# Substitutions in a minibinder against a HEAT repeat protein

The target was a HEAT repeat domain-containing protein from Actinomycetes.

Target sequence: MSQDQGTDRLTAALRDSESESWSRRAAAGRQLAAWAEREEVGPVLERLLLDAHDTAVTQETAQALLERRDLVGLRAVLAALSRAEEWWTADQLDGEVLGYESWMIADDRTDEFVDQLARLVADQDKGVRDEALRLSRPGEQP

Starting minibinder: MRRIRVLGFSEEENMFVEVEEIEEGLYLATVYKDGEIYEFTITEEEFLLYFSNAEELLEKIEEVIEQ

In silico complex, binder last:
Amino acid sequence: MSQDQGTDRLTAALRDSESESWSRRAAAGRQLAAWAEREEVGPVLERLLLDAHDTAVTQETAQALLERRDLVGLRAVLAALSRAEEWWTADQLDGEVLGYESWMIADDRTDEFVDQLARLVADQDKGVRDEALRLSRPGEQP
Amino acid sequence: MRRIRVLGFSEEENMFVEVEEIEEGLYLATVYKDGEIYEFTITEEEFLLYFSNAEELLEKIEEVIEQ
Repeated sequence: MSQDQGTDRLTAALRDSESESWSRRAAAGRQLAAWAEREEVGPVLERLLLDAHDTAVTQETAQALLERRDLVGLRAVLAALSRAEEWWTADQLDGEVLGYESWMIADDRTDEFVDQLARLVADQDKGVRDEALRLSRPGEQP
Repeated sequence: MRRIRVLGFSEEENMFVEVEEIEEGLYLATVYKDGEIYEFTITEEEFLLYFSNAEELLEKIEEVIEQ
């Protein structure tokens, strides 16, 4: 059986994602973001984004996903935001997305961000579509 | 309009940190940790830092507790 250092790091991160220590769960989220396209990693990242016990876990995981600056990372964060059950989780995720928008604008990548949202407005998941639409058209007050 | 926002919540640390804007660009941070309440004021720049960086927030809280 060949030993693969990448596989070992992935295995360790998957294990740490279930740690009782928020610090280890947060570190796992940051590591796993690089493998967000993998079938076995996506659900774990969603669980870490929706961590209701420590906002630092949500924070680190979302930041690492958004640091990819791609559709995969943004979709994962918006999907989680659409499913957040605790107000502190939703508040953290919403703040991370707003920070990402500001970051993309500051880096002269506004067109790229707008394109990412336009693609996600057509996503197969209603939660993702709704969040992407909300971000494309800053909401009116209820 | 004043709104309370969460800077951090941790079950493991038994900690909840909220902020309220008390005047333009100045926030009152309230830390509930281990049954104690601590308060300190922060600027908008500090608010943005602590919202995006849990380690910086925790370092600040440790500093406040030790005072």

All structures and outcomes described here were predicted by a model, and none was checked by experiment.

## Step 1: F9I

The substitution F9I, in the binder's first strand, left computed binding about the same. F9 had rested against target H53 and W88 while its backbone hydrogen-bonded to target T55. Isoleucine kept the backbone bonding and the W88 contact, and leaned on T55 instead of H53. Elsewhere, binder E11 gained a backbone hydrogen bond to target D54, and binder E13 lost its bond to target W22. These changes may have balanced out. The starting design remained the reference, the best design so far and the basis for the next step.

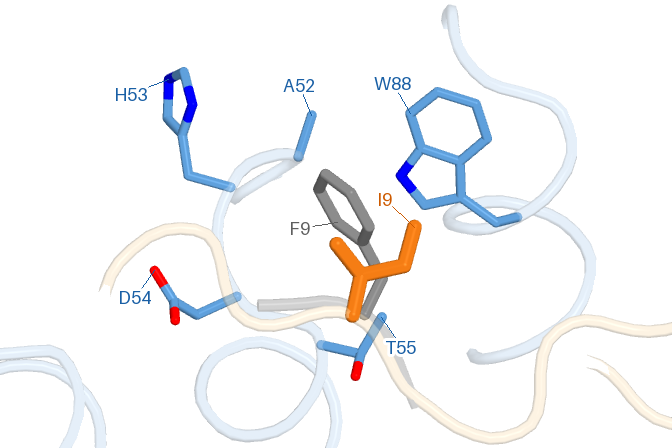
F9I beside target H53, T55 and W88, with the old side chain in gray, the new one in orange and target residues in blue. Only one of the repeated predictions is pictured each time, with dashes for its possible hydrogen bonds; the discussion ignores those that don't recur across predictions.

## Step 2: E12Y

With E12Y, in the loop after the first strand, the design was less likely to bind, by the model. E12 had lain against target S21 and W22 and hydrogen-bonded to the W22 backbone, although it sat near the like charge of target D54. Tyrosine removed that charge, but its ring may have fitted the site poorly. The variant could not be placed reliably, so its contacts were unknown.

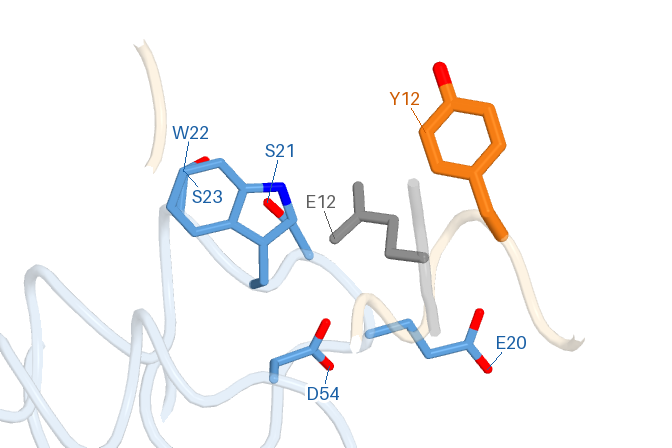
E12Y with target S21, W22 and D54.

## Step 3: E11H

Computed binding went down with E11H, in the same loop. E11 had engaged target H53 through backbone pairing, further hydrogen bonding and close packing. The model gave no dependable arrangement for the variant, but a shorter, stiffer histidine plausibly could not reproduce that fit.

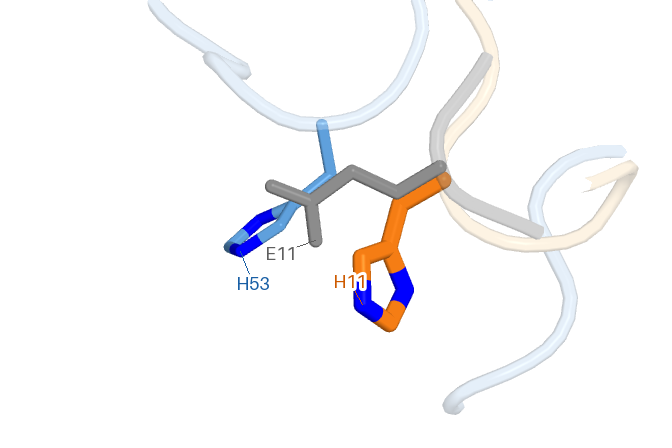
E11H next to target H53.

## Step 4: E11I

E11I made the design far less likely to bind, by the model. Isoleucine branches close to the backbone and its side chain cannot form hydrogen bonds, so it may have disturbed both the loop's shape and the polar contact with target H53. This was an inference from the old contacts, as the new ones were uncertain.

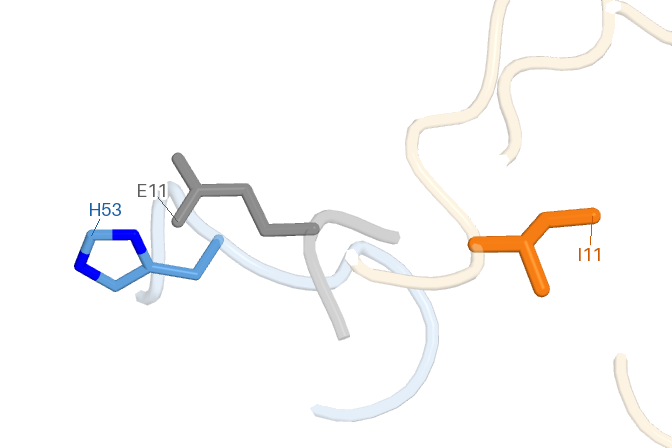
E11I near target H53, with the variant laid onto the reference's pose.

## Step 5: E11R

Reversing the charge with E11R lowered computed binding. Arginine is long and polar, but it donates hydrogen bonds where glutamate accepts them. Although the variant's position was unresolved, the result suggested that length and polarity alone were not enough opposite target H53.

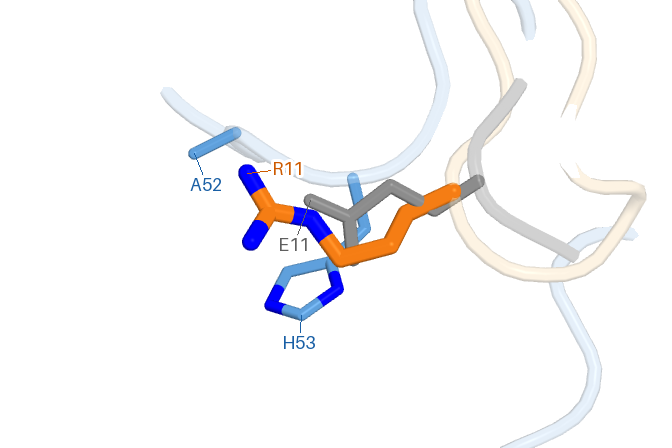
E11R alongside target A52 and H53.

## Step 6: E12D and F51V

Together, E12D in the loop and F51V in the binder's first helix sent computed binding down. Aspartate shortened the side chain that had reached target W22. Valine removed a ring that had lain on target Q92 and G95, at a position whose backbone bonded to target Q59. With simultaneous substitutions and no trustworthy structure, this step could not show which was responsible.

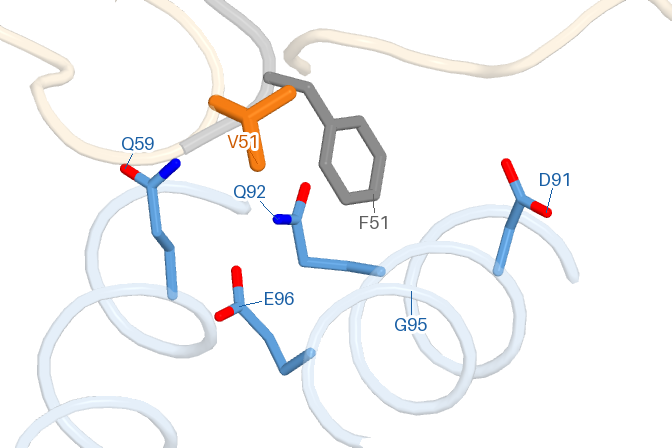
F51V among target Q59, Q92 and G95.

## Step 7: E11K

By the model, the E11K variant was less likely to bind. Like arginine, lysine put a positive charge where glutamate had met target H53. Its contacts could not be established, but the outcome was consistent with a preference for an acidic hydrogen-bond acceptor there.

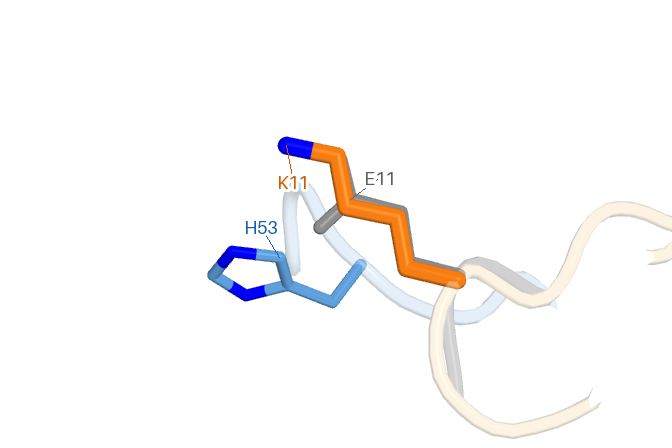
E11K beside target H53.

## Step 8: E11N and F51H

Computed binding fell when E11N was combined with F51H. Asparagine offered target H53 a shorter, neutral partner, while histidine put a smaller, more polar ring at the position facing target Q92 and G95. The predicted complex was too uncertain to interpret, and the two effects could not be separated.

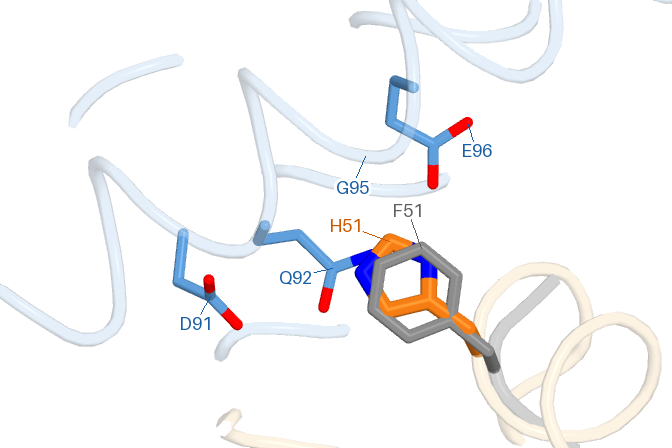
F51H with target D91, Q92, G95 and E96.

## Step 9: S10N

S10N, at the end of the first strand, drove computed binding sharply down. S10 had hydrogen-bonded to target D54, a job that suits a small hydroxyl at close range. Asparagine can also donate hydrogen bonds, but its larger amide may not have fitted the space. No reliable structure was available to confirm this.

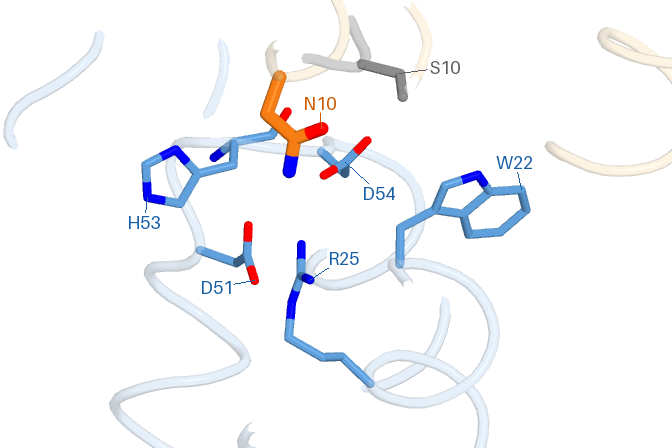
S10N near target W22, H53 and D54, with the variant laid onto the reference's pose.

## Step 10: R5H

The first-strand substitution R5H left the design less likely to bind, by the model. R5 had formed a salt bridge with target D91. Histidine is shorter and mostly uncharged at neutral pH, so loss of that pairing was a likely cause, though the model did not settle on a placement for the variant.

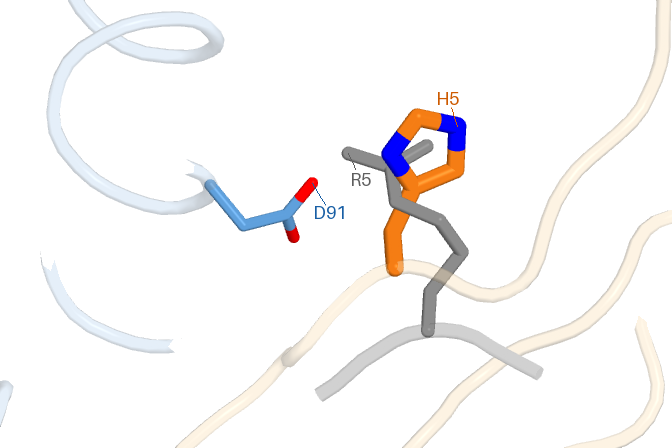
R5H opposite target D91.

## Step 11: S10Q and E11Q

Computed binding dropped with the pair S10Q and E11Q. The first enlarged the serine that had bonded to target D54, and the second kept roughly glutamate's shape beside target H53 but removed its charge. Earlier steps had shown both positions to be sensitive, so either could have contributed. The new contacts remained undetermined.

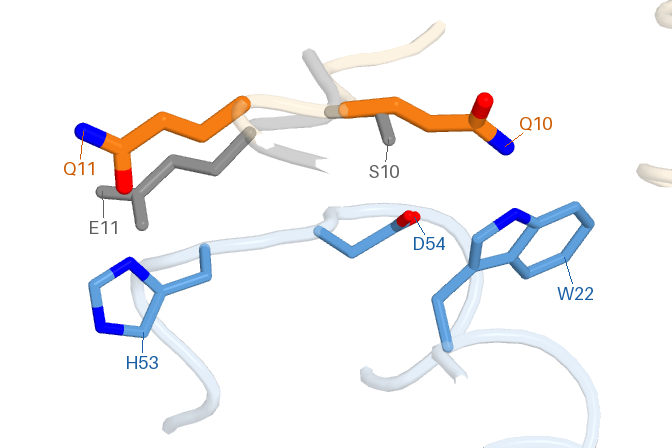
S10Q and E11Q with target W22, H53 and D54.

## Step 12: E12D

On its own, E12D made binding less likely, by the model. The variant's geometry was uncertain, but because aspartate kept the charge, the result pointed to reach and shape. Glutamate may have been able to lie along target W22 and bond to its backbone in a way that neither aspartate nor tyrosine could. E12D might therefore also have accounted for the decline in step 6.

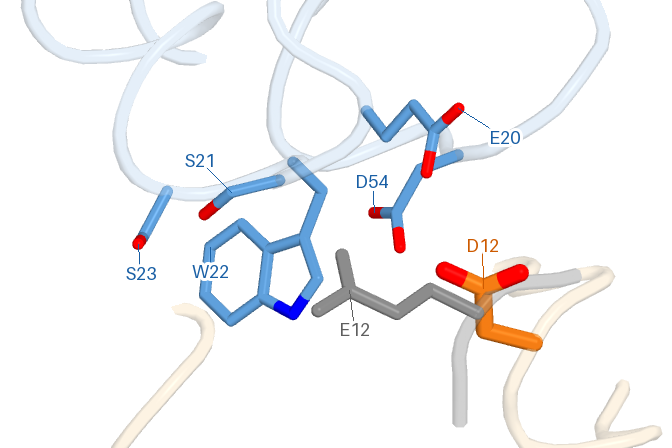
E12D beside target S21, W22 and D54.

## Step 13: F51R

Computed binding was essentially unchanged by F51R. Arginine preserved the backbone hydrogen bond to target Q59 and the contact with target G95, and replaced the ring's packing against target Q92 with a backbone hydrogen bond. Binder E13 lost its bond to target W22. Position 51 apparently did not require an aromatic ring, perhaps because its backbone did part of the work. The starting design stayed as the reference.

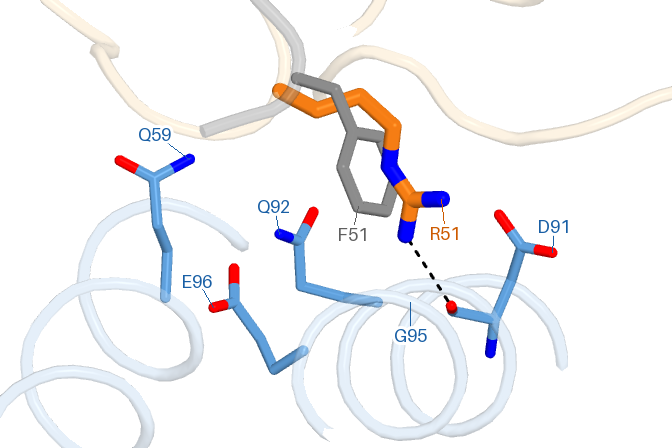
F51R among target Q59, Q92 and G95.

## Step 14: F9Y

With F9Y, computed binding went up. Tyrosine sat against target H53 and W88 and kept the backbone bonding to target T55, just as phenylalanine had. The added hydroxyl had no evident partner, so these contacts did not explain the gain. The variant became the reference.

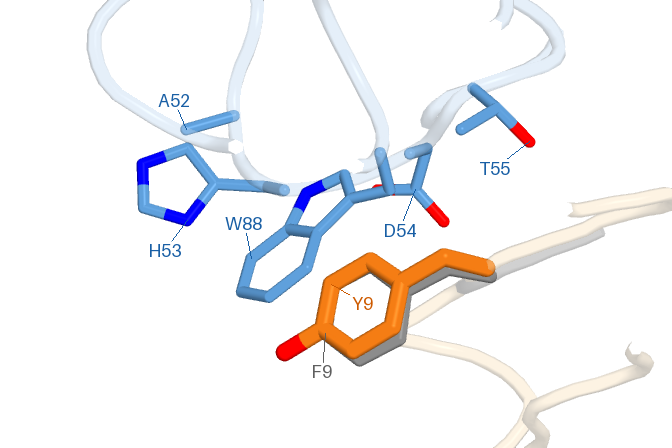
F9Y with target H53, T55 and W88.

## Step 15: Y9F and S52N

Pairing the reversion Y9F with S52N, in the first helix, made the design less likely to bind, by the model. Position 9 kept the same partners, N52 retained the backbone hydrogen bond that S52 had made to target Q63, and binder E11 gained one to target D54. Nothing in these contacts accounted for the decline. Giving up tyrosine could have been enough, which left the effect of S52N unclear. The reference kept Y9 and S52.

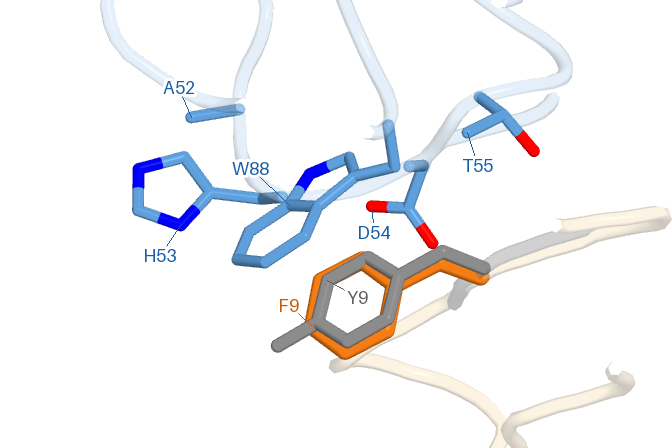
Y9F beside target H53, T55 and W88.

## Step 16: V6P and Y9F

V6P and Y9F, both in the first strand, raised computed binding by a large margin. In the reference, V6 had touched target W87 and W88 and made a backbone hydrogen bond to target D91. Proline gave up that bond but nestled against all three residues. F9 kept the contacts of Y9 and added target A52, binder F51 gained a backbone hydrogen bond to target Q92, and binder R5 stopped packing against D91 while keeping its salt bridge.

This variant differed from the starting design only by V6P, yet it surpassed a reference that had already beaten the start, so the credit went to proline. Its ring often stacks well on tryptophan and also restricts the backbone, and either property may have helped. The new reference carried P6 and F9.

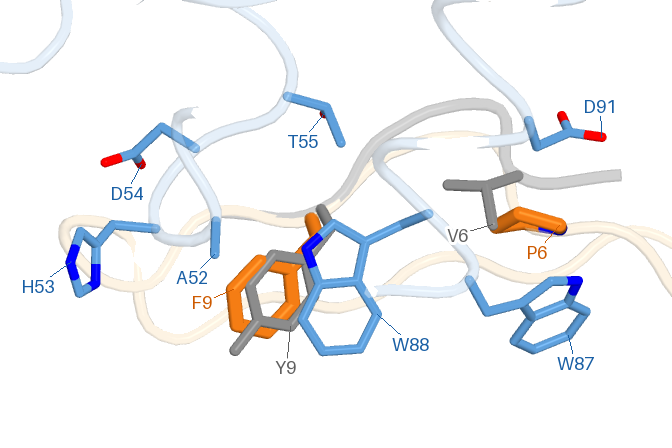
V6P and Y9F with target A52, H53, W87, W88 and D91.

## Step 17: I4V and R5F

After I4V, just before the first strand, and R5F within it, the design was far less likely to bind, by the model. I4 had only grazed target W87, and V4 made no consistent contact. F5 lost the salt bridge to target D91 and merely brushed W87. The missing charge pair was the more plausible cause, in line with R5H, although a contribution from I4V could not be excluded. Neither substitution was kept.

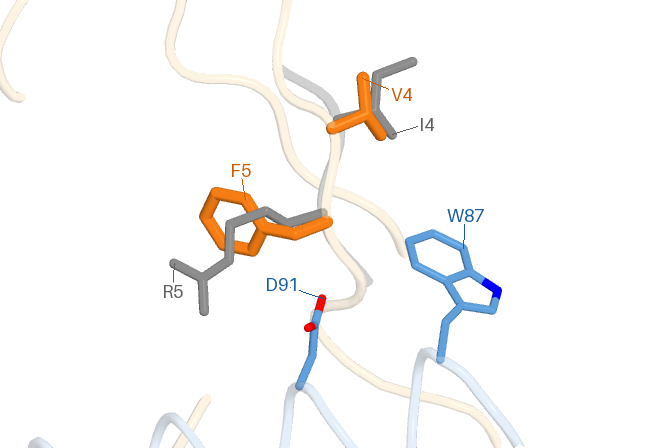
I4V and R5F near target W87 and D91.

## Step 18: G8R

Computed binding rose with G8R, in the first strand. Glycine, which has no side chain, had made only glancing contact with target T55. Arginine formed a salt bridge with target D54 and lay against target A56. Binder F16 also gained contact with target W88, binder F9 lost its contact with target A52, and binder E12 was no longer close to the like charge of D54. The gain probably came from giving that acidic residue a positive partner while easing a repulsion. This variant became the reference.

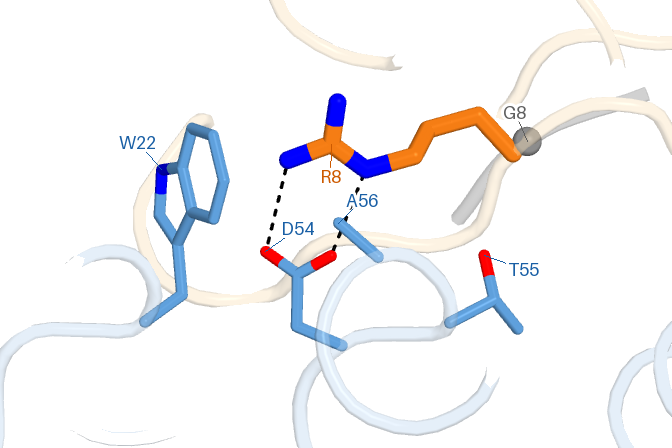
G8R with target W22, D54, T55 and A56.

## The design with V6P and G8R

The best design overall carried V6P and G8R. By the model, it was far more likely to bind than the starting design, and its interface was predicted with confidence.

Final minibinder: MRRIRPLRFSEEENMFVEVEEIEEGLYLATVYKDGEIYEFTITEEEFLLYFSNAEELLEKIEEVIEQ

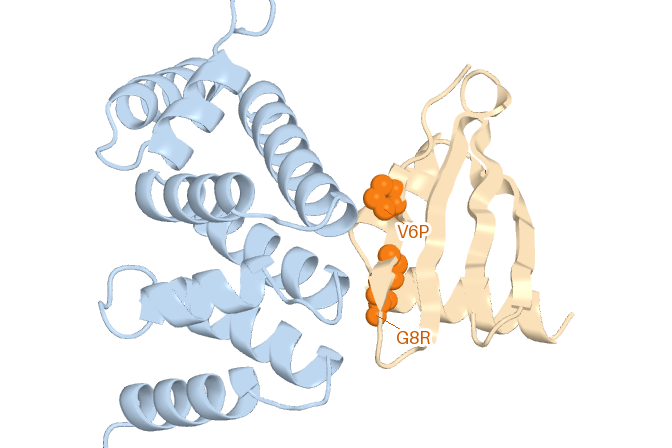
The whole final complex, with the target in pale blue, the binder in pale orange and the side chains that differ from the start as orange spheres.

## What this target wants from a binder

The predictions favored a first strand that matched the target's acidic and aromatic residues. Arginines at binder positions 5 and 8 paired with target D91 and D54, respectively. Proline at position 6 rested on target W87 and W88, as did binder F16 from the second strand. Position 9 bonded through its backbone to target T55 and suited a bulky, largely nonpolar side chain against W88. Isoleucine matched phenylalanine there and tyrosine did better, though it was never tried alongside P6 or R8.

At the end of that strand and in the following loop, the model preferred a small serine at position 10 for target D54, and glutamates at 11 and 12 for target H53 and W22. The binder's helices completed the interface, with F51, S52 and A54 making backbone hydrogen bonds to target glutamines, and A54, E55 and L58 lying against target W22. Position 51 accepted arginine as well as phenylalanine, while most of the other helix contacts went untested.

The predictions argued against removing the positive charge at binder position 5, enlarging S10, or replacing E11 or E12, where even the conservative E12D lowered computed binding.